# A nanobody against a spider saccharopine dehydrogenase domain protein

The surface this nanobody covers combines helices, strands and loops, with hydrophobic side chains lying among charged ones. It belongs to a saccharopine dehydrogenase NADP binding domain-containing protein from Araneoidea, possibly a single domain of it. All structures and binding effects here come from computation, and none from measurement.

Target sequence: MREFDIIIFGASGLTGRYAIEELSHCVNKPPGIKWAIAGRNIEKLKSALTSVQEYLPQGIDIRNIPIIKADTQDPSSVHKMCKRTRLLLNCVGPIFHSDFDSKMMYDDVIK

Starting nanobody: EVQLVESGGGLVQAGGSLRLSCAASGSDSIILLWGWYRQAPGKQRVVVASIVLFKFKSYSNSVKGRFTISRDNAKNTVYLQMNSLKPEDTAVYYCWLLLLGEPDYWGQGTQVTVSS

Here is the predicted structure of the unmutated complex.
Amino acid sequence: MREFDIIIFGASGLTGRYAIEELSHCVNKPPGIKWAIAGRNIEKLKSALTSVQEYLPQGIDIRNIPIIKADTQDPSSVHKMCKRTRLLLNCVGPIFHSDFDSKMMYDDVIK
Amino acid sequence: EVQLVESGGGLVQAGGSLRLSCAASGSDSIILLWGWYRQAPGKQRVVVASIVLFKFKSYSNSVKGRFTISRDNAKNTVYLQMNSLKPEDTAVYYCWLLLLGEPDYWGQGTQVTVSS
């Protein structure tokens, strides 16, 4: 059993903030989803959680969601992140929209 | 016990269309990912399209703009609309389901053959 069900990678950008908002509505359904956000800039990730929090209904609190530092320019950091989750939502630039990097997501699912 | 029932495959001429369906039953768990893989003869199984959490759609570059993944929550079914089919799309297409708190589930596969 991996530590997380879902990690949102690249969560501080526009697509990533949208993913945070959508996932936040899903986590209160039983059973609860274990999730985290990830990216290269911890302070931007904290800001993304705070910003999205303002749009969430009362009873949903995402301020304590774990934050993971991972950078595509440091492949070891990305690999370690992928090992901690069943599913990686890749929101880093065009990769999210063009073709899920099956290596990043599916190596973790298969492995 | 989760069961996946795939349908909609077949033989079609290049330029044609097919719609694949995959119906799920046997679990009330949250669906983390629902999607389609394909395996061409002599090749490894590769991702075609997926939906994460009913919302986030992803497509491989080779099918982008031609294939559309969708879901009907009332029927608990995922679809793959395949347009402008090419001989290179010939493969066995597998439905793939990832549920919260359960292992992965795979369909038995449905053959798609595109003739020139």

Numbering is sequential along each chain and follows no antibody scheme. Substitutions are always in the nanobody, and each variant is compared with the current lead, initially the starting design.

## CDR1 and the flanking loops

Problem: What is the net effect on binding of Leu32Arg in CDR1?

Solution: A large predicted loss. Leu32 rests against the target's Ile6 and Ile33, whereas the arginine variant cannot be docked with confidence. A charged side chain probably suits these hydrophobic partners poorly.

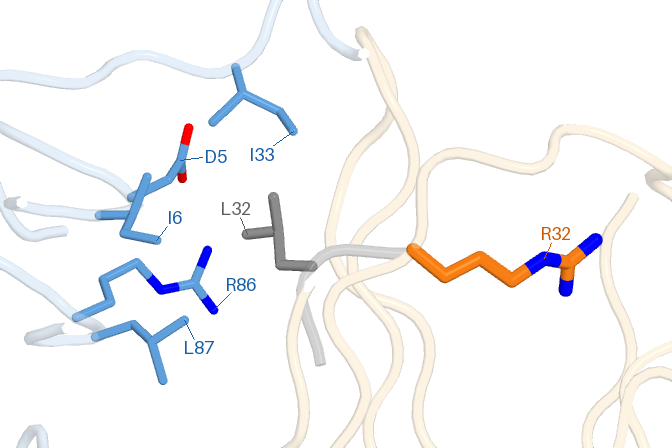
Leu32Arg near the target's Ile6, Ile33 and Arg86, with the old side chain gray, the new one orange and target residues blue. Dashes in these pictures mark polar contacts in a single prediction; the text counts only contacts that most of the models share.

Problem: Where does Leu33Thr, also in CDR1, stand relative to the current lead?

Solution: About level in predicted binding. The nanobody moves, but threonine touches the target's Leu87 as leucine does, suggesting that this contact does not need a long side chain.

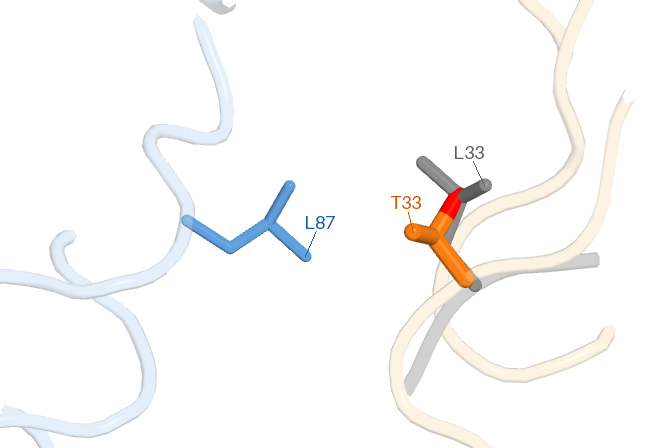
Leu33Thr beside the target's Leu87.

Problem: Do Leu32Pro and the CDR3 substitution Glu102Leu together strengthen or weaken the complex?

Solution: They are predicted to weaken it. No reliable arrangement emerges to replace Leu32's contacts with the target's Ile6 and Ile33, or Glu102's backbone hydrogen bond to target Arg86. Proline may distort CDR1, but either substitution could be responsible.

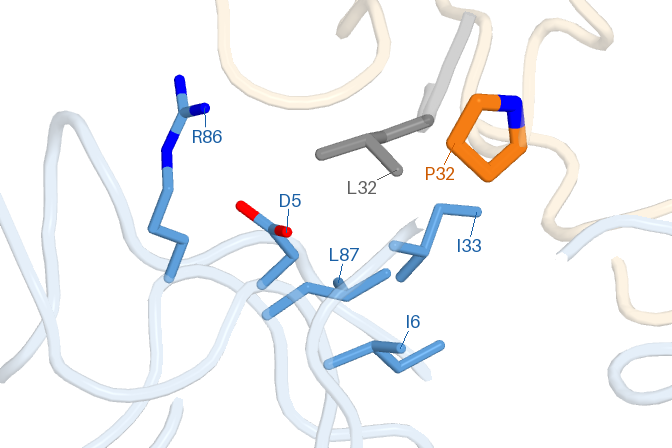
Leu32Pro with the target's Ile6, Ile33 and Leu87.

Problem: Does combining Tyr59Asn in CDR2 with Glu102Asp compromise recognition?

Solution: Yes, predicted recognition suffers. Asp102 keeps the backbone bond to target Arg86, while Asn59 loses tyrosine's faint contact with target Ser98. The nanobody repositions, separating its Leu53 from target Ile6 and its Lys55 from target Glu22. The two substitutions' effects cannot be told apart.

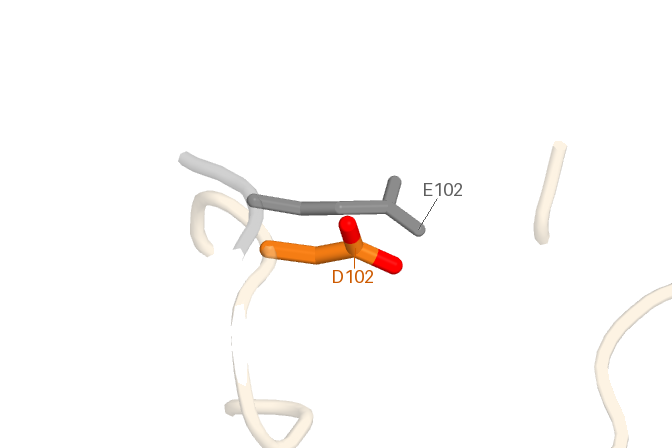
Glu102Asp, with no target residue near enough to draw.

Problem: Suppose Leu33Ala were present. Would the nanobody become a poorer binder?

Solution: No, it is predicted to be a better one, and this variant becomes the current lead. Alanine still meets the target's Leu87. A lone methyl group may fit more comfortably, although the unchanged partner leaves the gain unexplained.

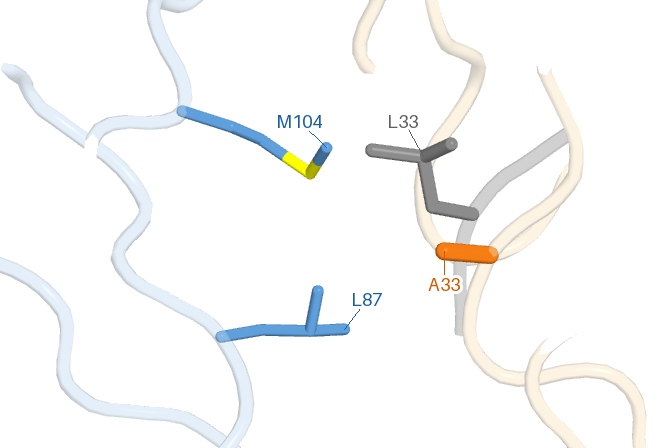
Leu33Ala near the target's Leu87 and Met104.

Problem: What is the net effect of Leu32Trp?

Solution: A large loss in predicted binding. Leucine now touches the target's Asp5 and Ile33, while tryptophan reaches Asp5, Ile6 and Leu87. Its bulk seems to displace the nanobody: Leu53 leaves target Ile6, and hydrogen bonds disappear from Lys55 to target Tyr18 and from Leu99's backbone to target Arg86.

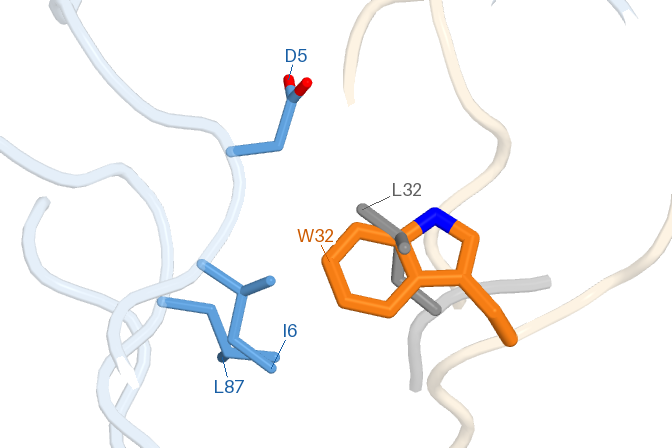
Leu32Trp by the target's Asp5, Ile6 and Leu87, with the old binder laid onto the new pose.

Problem: Where does Pro103Trp in CDR3 stand against the current lead?

Solution: Roughly level, by prediction. Both residues only graze the target's Arg86, so the large ring appears to add little. Lys55 loses its hydrogen bond to target Tyr18 without evident cost.

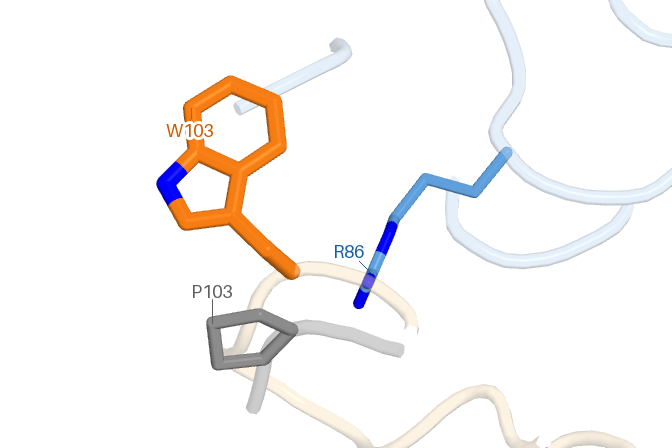
Pro103Trp near the target's Arg86.

Problem: Does Ala33Val strengthen or weaken the complex?

Solution: It greatly weakens the modelled complex. Valine still touches target Leu87, but the nanobody shifts, pulling its Val52 off target Leu87 and Leu89 and its Leu32 off target Asp5. Crowding is plausible, though similarly shaped threonine matched the original leucine, so size alone is an incomplete explanation.

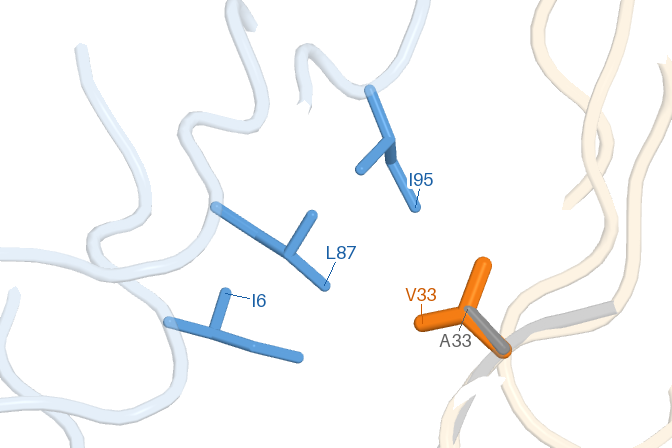
Ala33Val among the target's Ile6, Leu87 and Ile95.

## CDR2 along the target's helix and strand

Problem: Does Ser58Gln in CDR2 compromise recognition?

Solution: No, predicted recognition is essentially unaffected. Serine has no consistent partner, while the longer glutamine lies against the target's Leu89 and hydrogen-bonds to the backbone of Asn90. Nanobody Leu32 loses target Asp5, and the new contacts bring no net benefit.

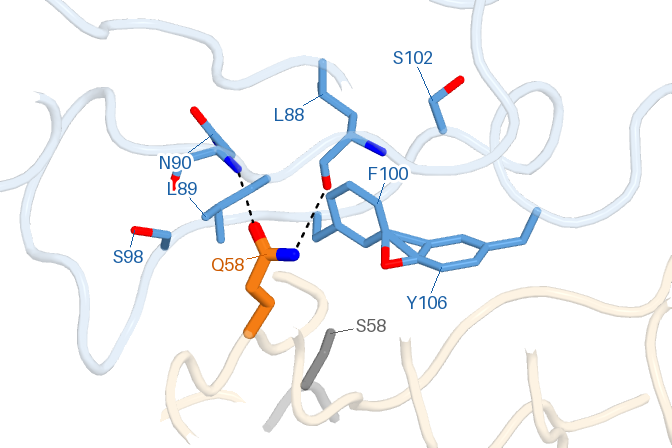
Ser58Gln near the target's Leu89, Asn90 and Phe100.

Problem: Suppose Leu53Ile were present. Would binding be poorer?

Solution: No, it is expected to be about as good. Both isomers contact the target's Ile6 and Leu23, a hydrophobic patch that seems to accept either shape. The nanobody moves, and Lys55 loses its bond to target Tyr18.

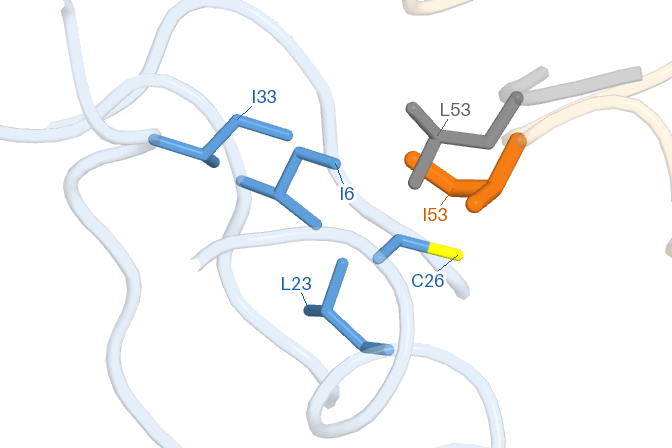
Leu53Ile against the target's Ile6 and Leu23.

Problem: What is the net effect of Phe54Lys together with Tyr59Phe?

Solution: A predicted gain, and both are carried into the current lead. Neither old residue holds a consistent contact. Lys54 lies against the target's Glu22, a complementary charge, and forms a backbone hydrogen bond to it. Phe59 just brushes target Ser98, Asp99 and Phe100.

The nanobody resettles, bringing Leu53 to target Glu22, Phe56 to target Thr15 and Ser58 to target Phe100. Leu32 gives up target Asp5 and Ile33, and Lys55 its bond to target Tyr18. This variant alone cannot apportion the credit.

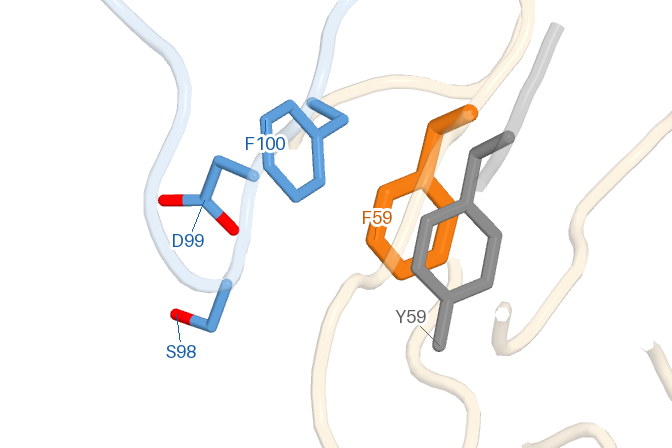
Tyr59Phe near the target's Ser98, Asp99 and Phe100.

## CDR3 beside the target's Arg86

Problem: Where does Leu98Glu stand relative to the current lead?

Solution: Behind it in predicted binding. Leucine rests on the target's Arg86 and Leu87, and glutamate keeps Leu87 while forming a salt bridge with Arg86. As the nanobody moves, Leu32 regains target Asp5 and Ile33 and Lys55 pairs with target Glu22, but Leu53 and Lys54 both lose Glu22. The salt bridges apparently do not repay the lost packing and the cost of placing a charge beside a leucine.

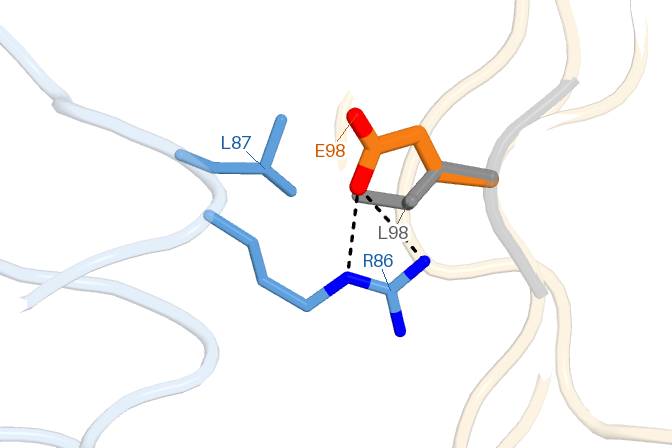
Leu98Glu by the target's Arg86 and Leu87, with the old binder laid onto the new pose.

## The CDR2 face and neighboring CDR1

Problem: Does Phe56Leu strengthen or weaken the complex?

Solution: Neither, in the prediction. Phenylalanine spans the target's Thr15, Tyr18, Ala19 and Leu89, while leucine touches only Ala19 and Glu22. The nanobody adjusts, with Leu32 recovering target Asp5 and Ile33, and Lys55 replacing Lys54 in packing against target Glu22. These gains may offset the missing ring.

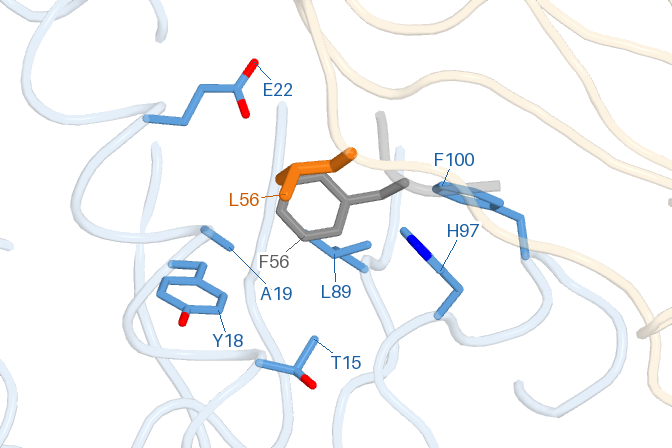
Phe56Leu among the target's Thr15, Tyr18, Ala19 and Glu22.

Problem: Does Ser58Arg compromise recognition?

Solution: No, predicted recognition improves, and the variant becomes the current lead. Serine now touches the target's Phe100 and hydrogen-bonds to its backbone. Arginine, with the nanobody repositioned, instead bonds to the backbone of target Asn90 and lies against His97. Glutamine reached Asn90 in an earlier lead without benefit, so the His97 contact or arginine's longer, charged side chain may matter.

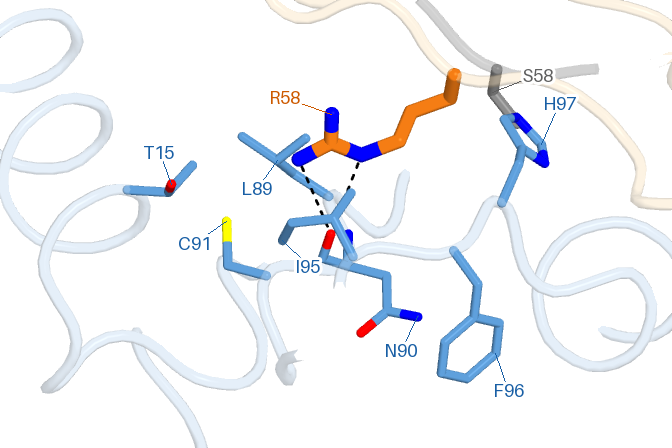
Ser58Arg near the target's Asn90, Phe96 and His97.

Problem: Suppose Ile31Thr were present in CDR1. Would the nanobody bind more poorly?

Solution: No, predicted binding is much the same. Neither residue keeps hold of the target, which probably explains why added polarity is tolerated.

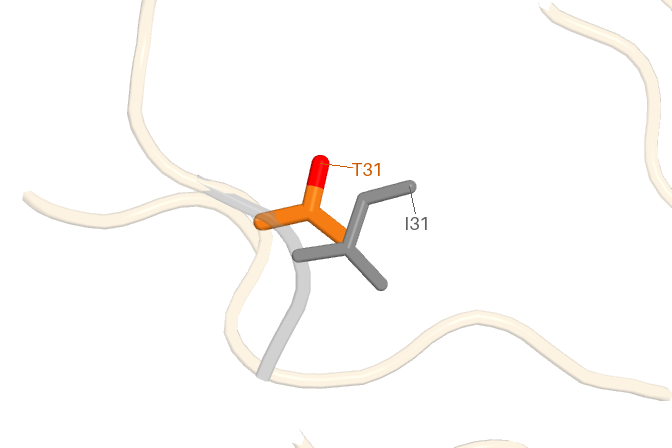
Ile31Thr, with no target residue within drawing range.

Problem: What is the net effect of Lys54Phe?

Solution: A large predicted loss. Restoring phenylalanine removes both the packing and the backbone bond to the target's Glu22. The nanobody shifts, and its Ile30, Leu53 and Phe56 lose target Lys29, Glu22 and Thr15, respectively. Lys55 forms a salt bridge with Glu22 and Phe56 also reaches it, but they do not compensate. This isolates Lys54 as important in the current lead and suggests that it contributed to the earlier paired gain.

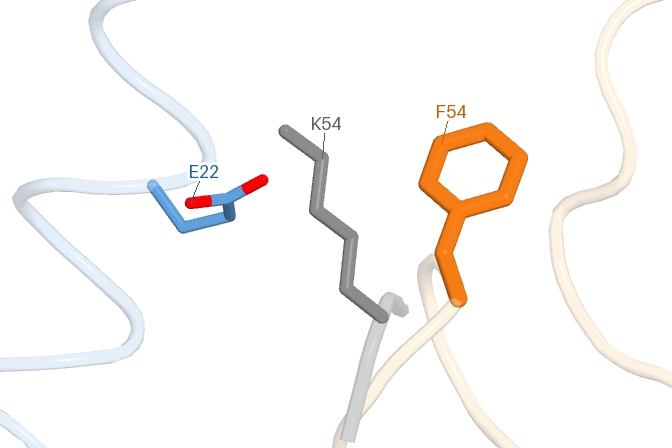
Lys54Phe beside the target's Glu22.

## The assembled interface

The best design overall carries Leu33Ala, Phe54Lys, Ser58Arg and Tyr59Phe. Its modelled interface is confident, and its predicted binding is far better than the starting nanobody's.

Final nanobody: EVQLVESGGGLVQAGGSLRLSCAASGSDSIILAWGWYRQAPGKQRVVVASIVLKKFKRFSNSVKGRFTISRDNAKNTVYLQMNSLKPEDTAVYYCWLLLLGEPDYWGQGTQVTVSS

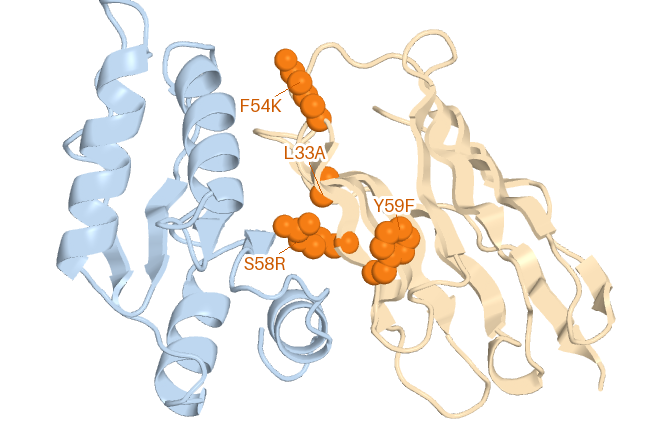
The whole final complex, with the target pale blue, the nanobody pale orange and side chains that differ from the start as orange spheres.

## What the target wants

The predictions favor a hydrophobic center, with nanobody Ala33 against target Leu87, Val52 against Leu89, and leucine or isoleucine at 53 against Ile6 and Leu23. Phenylalanine at 56 covers the helical patch around target Ala19, though leucine does about as well. Around this center, they favor lysine at 54 beside target Glu22 and arginine at 58 reaching target Asn90 and His97. The separate value of Phe59 is unresolved.

In CDR3, they favor Leu98 over glutamate against target Arg86 and Leu87. Arg86 also takes backbone hydrogen bonds from nanobody Leu99 and Glu102 and a salt bridge from Asp104. Nanobody Leu100 covers target Asp5 and Pro31 through Ile33, while Ile30 in CDR1 meets target Cys26 and Lys29.

The predictions argue against arginine or tryptophan at 32, valine at 33, phenylalanine at 54 and glutamate at 98, as well as the pairs Leu32Pro with Glu102Leu and Tyr59Asn with Glu102Asp. Positions 31 and 103 tolerate the substitutions tried. A new hydrogen bond or salt bridge does not ensure better predicted binding, especially when contacts elsewhere are lost.